Designing a minibinder against a Sphingomonadales chemotaxis protein

The starting design is a helical minibinder of 78 residues that rests its second and third helices against a chemotaxis protein from Sphingomonadales. The target sequence may represent a single domain of that protein.

Target: MSDYAPEDAALLCAVGRLVCAWTMLEQSLEAKVAMMREAMGDVRTVGARTRPGMTKLMTELRTMVSMRDRRNAGALMEIADIERDMQRIDRFRSLIIGGFQQPAPGGFTCRDARNNQTHVSLEQLEAEIASLERVAQRLLAV

Starting design: MKKERKEKRRILKRLEKEADKLSKEEILRLFKRLFRLASKIDPKNIDLLEAIAKAAYITAENGDPKIVRESVEEIRKL

Computed backbone of the complex, before any changes:
């Protein structure tokens, strides 16, 4: 009996949940930008690419919020905070997906880009999923 | 890597053809093994690794053979 290793399938499913939450964030951002474009009378999509990246979408959002809320520095600060949180979670996601090694007590081990081994607990993974879900809600409220 | 690639192909074929005959637990074990093989073969193929993890999660939530086959189709493209 393995006394302390969590089941591999449960770990993979938790990783999959993080991936799904990230996809939902991407969809929320795309929808938010589209809604704001329509509200500002700009229905033309730049025709150079079929799908803009998250960074470009955040830049468009920032621009439109600055035009909508010229005197509201709080709205722009919130967008900056959201971007910072998104970047932190994206780095965490990359560590888990690209660095996953093996199950370990309470979670699993990963290797970062410098080949240093780290331990990621299930609690940490679940906390990052919850944080991602909160970022998505903040994004929609902007 | 030759053995790992052969096993990866075998697992994908089994999931595609036998999804309706396998239990949820068996399907999850296959996705787990597939993830480990894919990570060993090419850990930089992030899209593939994400697709496999997502497939495992969706299977755990639903267990529907149709969803499993759709997940396999997406995985084969990567």
């Amino acid at each position: 009996m393995s006394d302390y290793a969590p089941e591999d399938a449960a770990l993979l499913c938790a990783v999959g949940r993080l991936v799904c939450a990230w996809t939902m964030l991407e969809q929320s951002l795309e929808a938010k930008v589209a809604m704001m474009r329509e509200a500002m009378g700009d229905v033309r999509t730049v025709g150079a690419r079929t799908r803009p990246g998250m960074t470009k979408l955040m830049t468009e959002l920032r621009t439109m919020v600055s035009m909508r809320d010229r005197r509201n520095a709080g709205a722009l600060m919130e967008i900056a905070d959201i971007e910072r949180d998104m970047q932190r979670i994206d780095r965490f996601r990359s560590l888990i997906i690209g660095g996953f090694q093996q199950p370990a007590p309470g979670g699993f081990t990963c290797r970062d880009a410098r080949n240093n081994q780290t331990h990621v607990s299930l609690e940490q993974l679940e906390a990052e999923i919850a944080s991602l879900e909160r970022v998505a809600q903040r994004l929609l409220a902007v | 890597m030759k053995k790992e690639r052969k096993e990866k192909r075998r697992i994908l074929k089994r999931l595609e053809k036998e999804a309706d005959k396998l239990s949820k637990e068996e399907i999850l074990r296959l996705f787990k093994r597939l993830f480990r093989l894919a990570s060993k073969i090419d850990p930089k193929n992030i899209d593939l690794l994400e697709a496999i993890a997502k497939a495992a999660y969706i299977t755990a939530e639903n267990g529907d053979p149709k969803i499993v086959r759709e997940s396999v189709e997406e995985i084969r493209k990567l």

From the binder's second helix, Lys32 forms a salt bridge with target Asp8, and Phe35 lies against target Leu12 and Phe100. On the third helix, Ile46, Leu49 and Glu50 gather around target Ile97, with Glu50 also pairing with Arg93. Binder Ala53, Lys54, Ala56 and Tyr57 follow the target helix from Leu12 to Cys20. All structures and binding outcomes here are computed predictions, with no measurement behind them.

1. What happens with R36N in the second helix and E50W in the third? The result is a predicted loss against the starting design. Binder Arg36 only grazes target Gln101 to Pro103, and asparagine makes no lasting contact. Trp50 keeps target Val19 and Ile97 and adds Val15, but cannot form glutamate's salt bridge with Arg93. The added nonpolar contact may be a poor exchange for that charge pair.

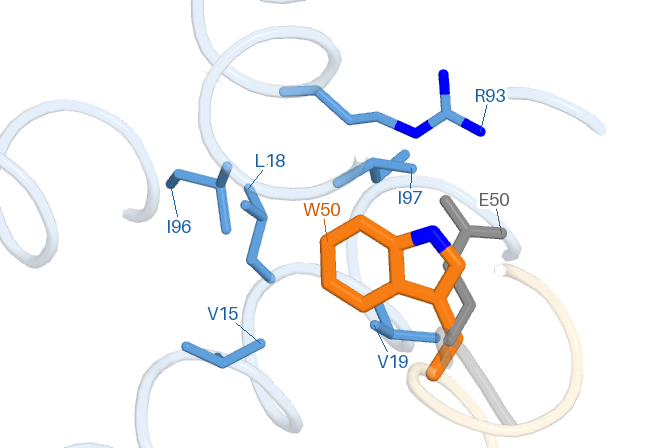
E50W is shown near target Val15, Val19, Arg93 and Ile97, with the old side chain gray, the new one orange and target residues blue. These views use one predicted model apiece and draw its polar contacts as dashes; the description keeps to bonds found in a majority of the models.

2. How does the binder take P43N, in a loop, together with A56W? A large predicted loss follows, and the binder has no reliable placement. Its Pro43 ordinarily just brushes target Gly98, while Ala56 sits against Leu12. A tryptophan probably needs more room than that spot offers, though replacing proline could also loosen the loop.

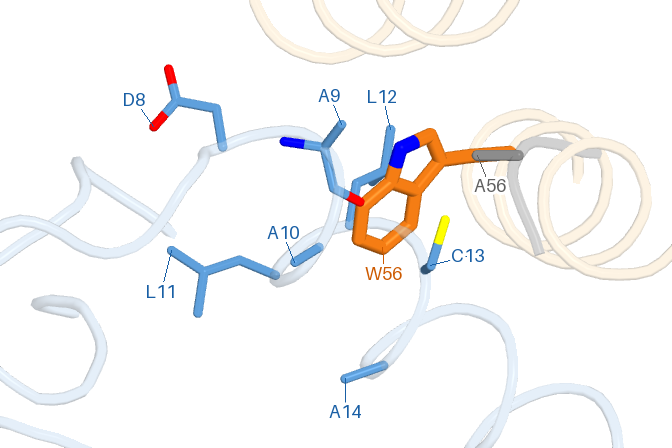
A56W is overlaid on the earlier pose, near target Ala9, Leu12 and Cys13.

3. What if E50W is paired with F35L? The predicted loss is large, with no dependable pose. In the starting design, binder Phe35 spans target Leu12 and Phe100. Since E50W does less harm alongside R36N, shrinking this aromatic ring to leucine may add to the damage.

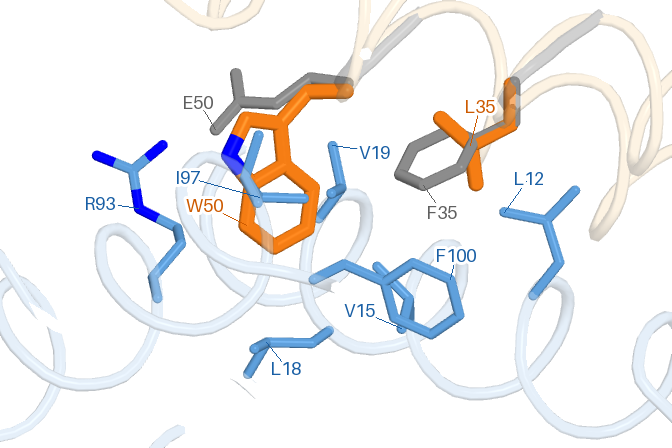
E50W and F35L are overlaid on the earlier pose, near target Leu12, Val19, Arg93 and Phe100.

4. Where do the neighboring substitutions A56E and Y57I lead? They bring a large predicted loss, and the docking becomes uncertain. Glutamate would put a charge where binder Ala56 meets the nonpolar target Leu12. Isoleucine lacks the broad ring that Tyr57 lays across target Cys13, Gly16, Arg17 and Cys20. Either could be responsible.

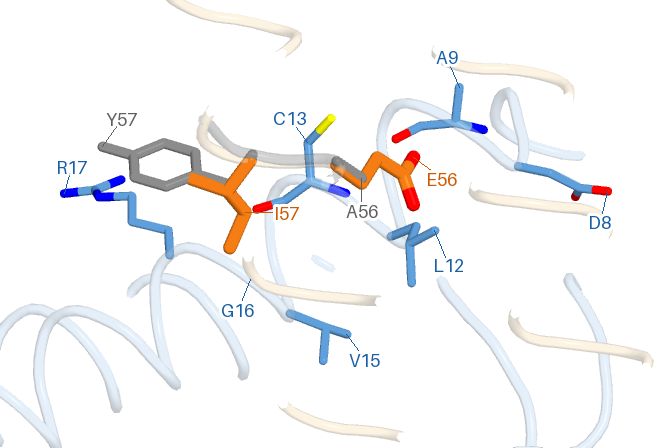
Y57I and A56E are overlaid on the earlier pose, near target Leu12, Cys13, Gly16 and Arg17.

5. How do L49H and E50A fare in the third helix? This design shows a predicted loss. Binder His49 trades leucine's nonpolar contact with target Ile97 for a hydrogen bond to its backbone. Ala50 still meets Val19 and Ile97 but gives up the Arg93 salt bridge, and binder Ala53 loses touch with Leu12. The new hydrogen bond apparently cannot make up the difference.

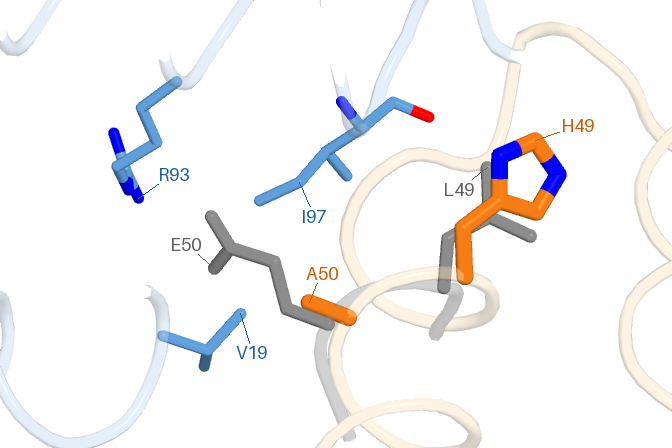
E50A and L49H appear with target Val19, Arg93 and Ile97.

6. What comes of I46T and K54R, on the same helix? They give a predicted gain, and this design becomes the running best. Binder Thr46 touches target Ile97 as isoleucine does, keeping a branched shape with more polarity. Arg54 retains lysine's positive charge and its contact with target Cys20, but leaves Val19. These contacts do not explain the gain. Both substitutions carry forward.

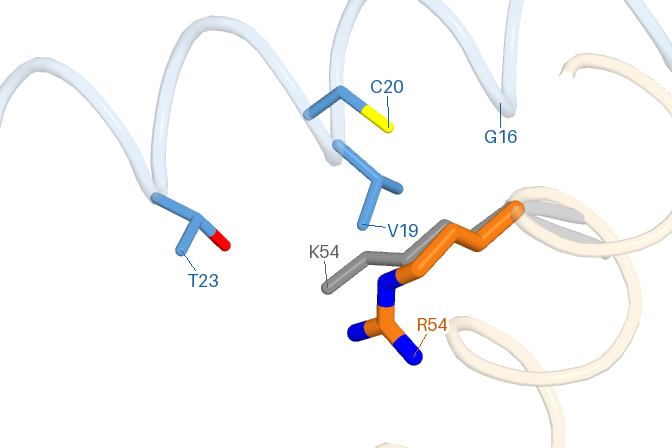
K54R appears with target Gly16, Val19, Cys20 and Thr23.

7. What do K32E and F35G do in the second helix? Against the new running best, they register a predicted loss. Binder Glu32 reaches target Tyr4 and Leu12, but sets a negative charge beside Asp8, where lysine offers a salt bridge. Gly35 has no side chain to cover Leu12 and Phe100. Repulsion and lost packing plausibly both contribute.

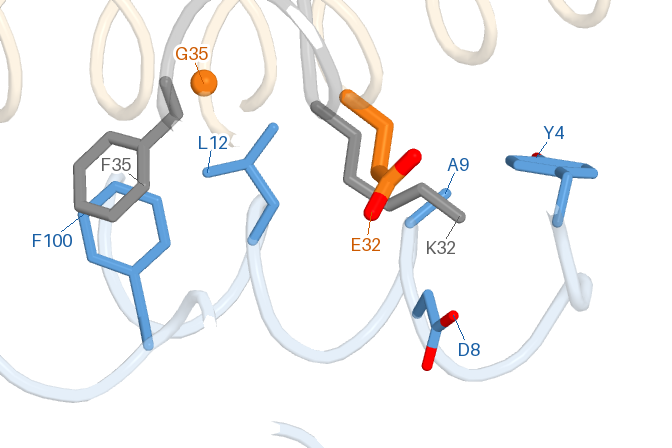
K32E and F35G are shown among target Tyr4, Asp8, Leu12 and Phe100.

8. And L49F combined with Y57S? The prediction is a large loss. Although bigger than leucine, binder Phe49 only skims target Ile97. Ser57 keeps Cys13 and Gly16 but falls short of Arg17 and Cys20. Target Gly16 leaves a flat patch on its helix, which a tyrosine ring probably covers much better than serine can.

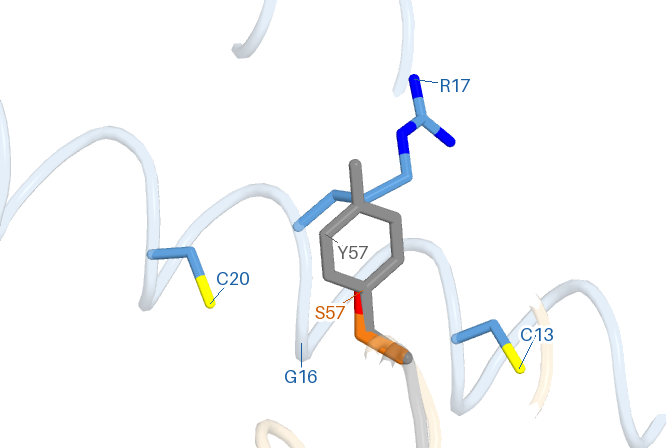
Y57S is shown beside target Cys13, Gly16, Arg17 and Cys20.

9. What follows from E26F and R36A, both in the second helix? A large loss is predicted, and no convincing pose emerges. In the running best, binder Arg36 donates a hydrogen bond to the backbone of target Gln101, which alanine's side chain cannot do. Glu26 has no regular target contact, so any effect of phenylalanine there may be indirect. The cause remains unclear.

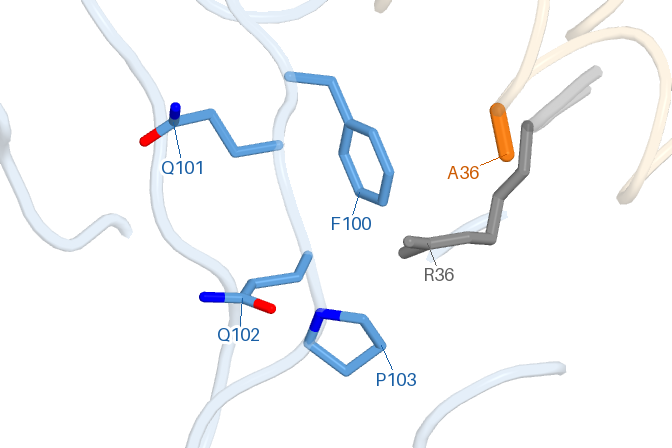
R36A is overlaid on the earlier pose, near target Phe100, Gln101, Gln102 and Pro103.

10. How does the design respond to R29Q and L49I? Predicted binding is essentially unchanged, so the running best stays. Binder Gln29 brushes target Ala5, whereas arginine makes no consistent contact. Ile49 meets target Ile97 much as leucine does, suggesting that a nonpolar side chain of the same size can serve in this setting.

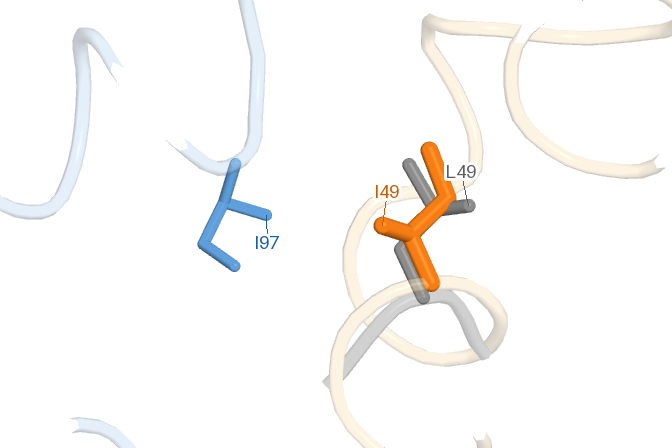
L49I is shown next to target Ile97.

11. What about P43V in the loop and E50P in the third helix? Together they yield a predicted loss. Binder Val43 drops proline's faint contact with target Gly98. Pro50 stays against Val19 and Ile97, but the Arg93 salt bridge disappears, and binder Thr46 comes away from Ile97. Proline also lacks the backbone hydrogen a helix normally uses, so it may disturb this stretch.

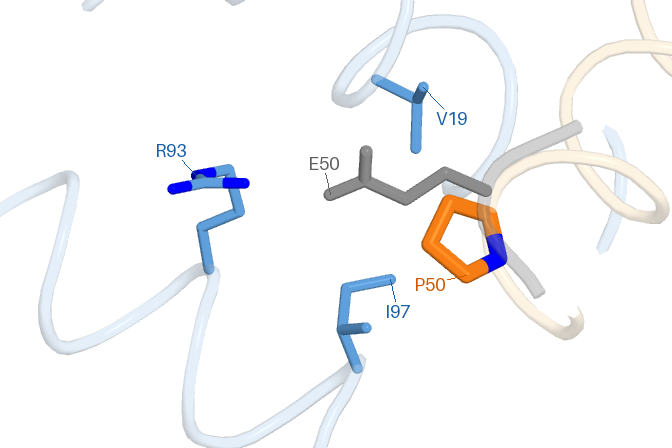
E50P appears with target Val19, Arg93 and Ile97.

12. What is the effect of E26S and L28A, early in the second helix? The outcome is a predicted loss. Binder position 26 stays clear of the target as either glutamate or serine. Leu28 rests against target Ala9 in the running best, and the shorter alanine hardly reaches it. That thinner packing is the more visible explanation.

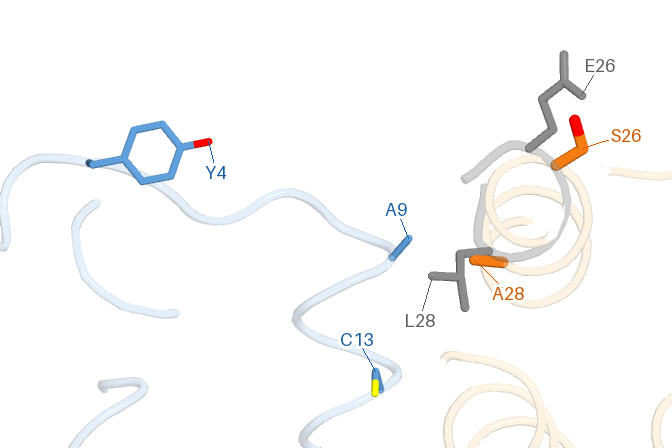
L28A and E26S are shown with target Tyr4, Ala9 and Cys13.

13. How do F35E and L49V work out, one in each contacting helix? They produce a large predicted loss. The binder shifts, and neither new side chain holds a target contact, where Phe35 had target Leu12 and Phe100 and Leu49 had Ile97. Binder Lys32 also loses its salt bridge with Asp8. Making one nonpolar anchor charged while shortening another probably unseats the interface.

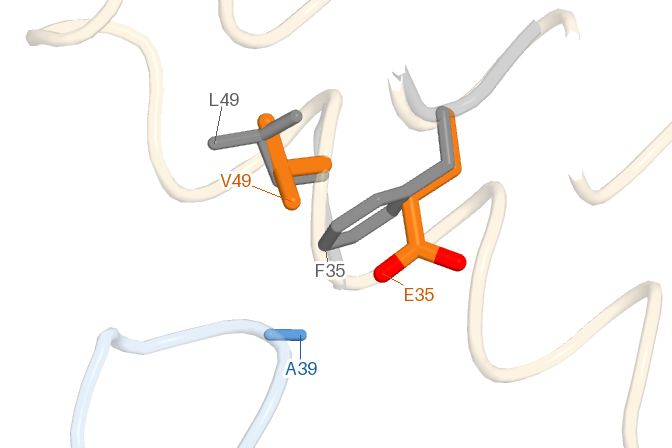
F35E and L49V are shown near target Ala39, with the old binder overlaid on the new pose.

14. What results from F31Y with R36E? The prediction stays about level, and neither substitution is kept. Binder position 31 lightly touches target Leu12 with either ring. Glu36 gives up arginine's hydrogen bond to the Gln101 backbone and finds no replacement. That bond therefore looks dispensable, and its absence alone is unlikely to explain design 9.

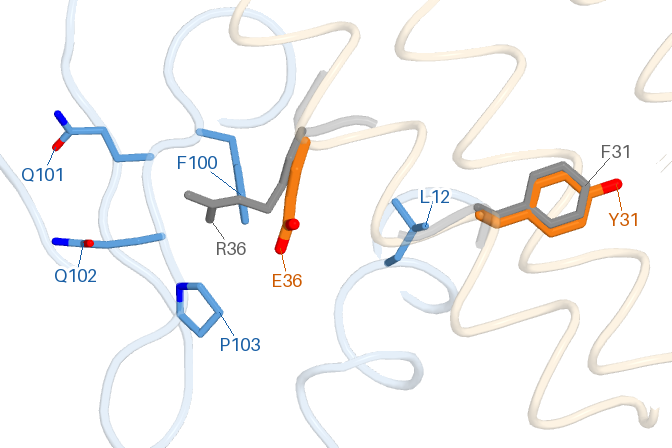
R36E and F31Y appear with target Leu12 and the stretch from Phe100 to Pro103.

15. What happens when L49I is joined by E50L? This pairing gives a large predicted loss. Binder Leu50 preserves the contacts with target Val19 and Ile97 but cannot pair with Arg93, and Ile49 now loses its hold on Ile97. Because L49I is tolerated in design 10, suspicion falls on removing Glu50, though the two substitutions may act together.

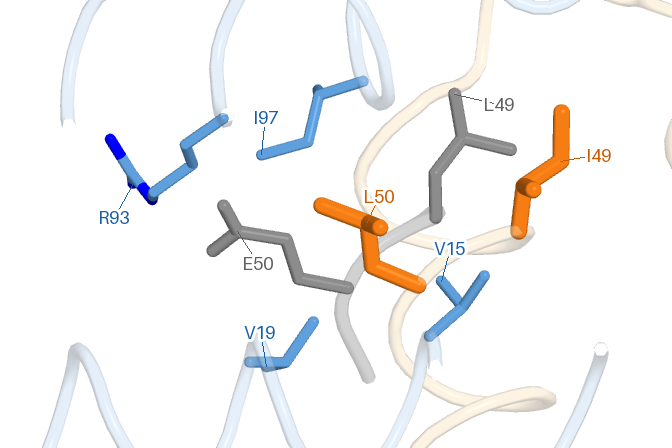
E50L and L49I are shown near target Val15, Val19, Arg93 and Ile97.

16. How do T46D and R54M compare with the running best? They come out at a large predicted loss, without a trustworthy pose. Aspartate would bring a charge to where binder Thr46 meets the nonpolar target Ile97. Methionine removes the positive charge of Arg54, beside target Cys20. The two effects cannot be separated.

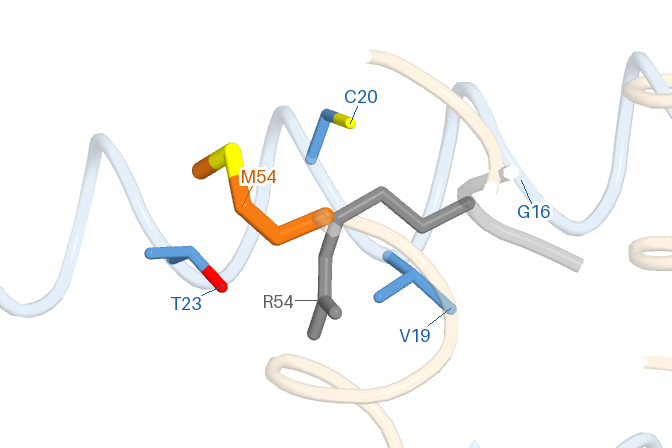
R54M is overlaid on the earlier pose, near target Gly16, Val19, Cys20 and Thr23.

17. What do K32V and R36V bring, a helical turn apart? The design makes a predicted gain and becomes the running best, carrying both forward. Binder Val32 forgoes the salt bridge but touches target Tyr4, Asp8, Ala9 and Leu12. Val36 exchanges the Gln101 hydrogen bond for contacts with Tyr4, Phe100 and Pro103. Binder Arg33 now reaches Tyr4, and Ser39 reaches Phe100. Compact nonpolar side chains seem to let the helix settle against these rings.

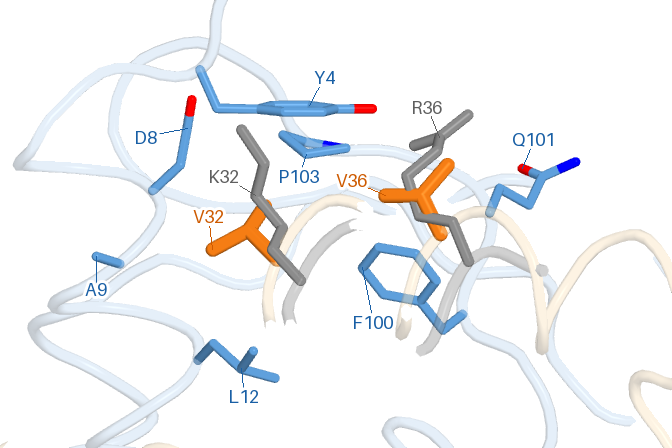
K32V and R36V are shown among target Tyr4, Asp8, Ala9, Leu12, Phe100 and Pro103.

18. What changes with V32Y and V36R at those same positions? Predicted binding holds roughly steady, and the valines stay. Binder Tyr32 keeps target Tyr4, Asp8 and Leu12 but not Ala9, while Arg36 retains only Phe100. Binder Arg29 picks up Tyr4 as Arg33 releases it, and Ser39 leaves Phe100. The patch evidently admits more than one arrangement, so small size is not essential.

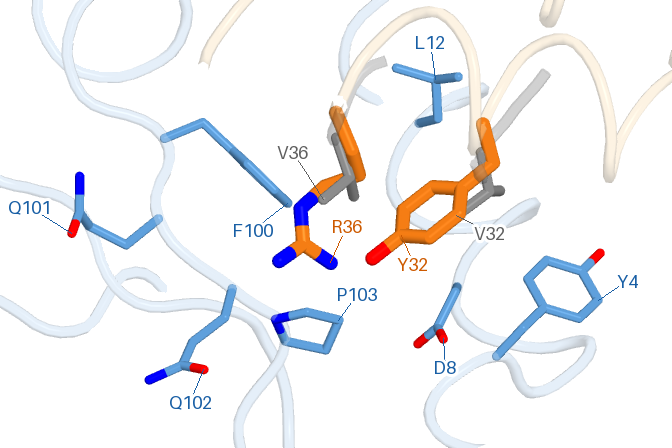
V32Y and V36R appear with target Tyr4, Asp8, Leu12, Phe100 and Pro103.

The best design overall is design 17, which carries K32V, R36V, I46T and K54R. It has a confidently modelled interface and a large predicted gain over the start.

Final design: MKKERKEKRRILKRLEKEADKLSKEEILRLFVRLFVLASKIDPKNTDLLEAIARAAYITAENGDPKIVRESVEEIRKL

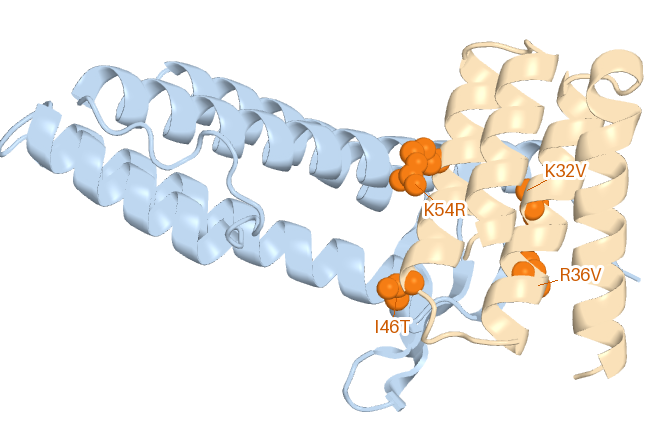
The final complex has the target in pale blue and the binder in pale orange, with orange spheres marking side chains that differ from the start.

What does this target want from a binder? Since the substitutions come in pairs, each position's preference is an inference. On the binder's second helix, the predictions favor Phe35 against target Leu12 and Phe100, flanked by valines at 32 and 36 near Tyr4. Tyr32 with Arg36 does about as well, and Leu28 appears worth keeping.

On the third helix, they favor Thr46 and leucine, or possibly isoleucine, at 49 against target Ile97, with Glu50 paired to Arg93. Arg54 beside target Cys20, a small Ala56 against Leu12 and the Tyr57 ring over Gly16 complete the surface.

The predictions disfavor replacing Glu50, Phe35 or Tyr57, enlarging Ala56, and putting acidic side chains against target Asp8, Leu12 or Ile97. Polar contacts are not equally valuable here: the binder can trade those with Asp8 and Gln101 for nonpolar packing, while every design that removes Glu50 and its Arg93 salt bridge is a predicted loss.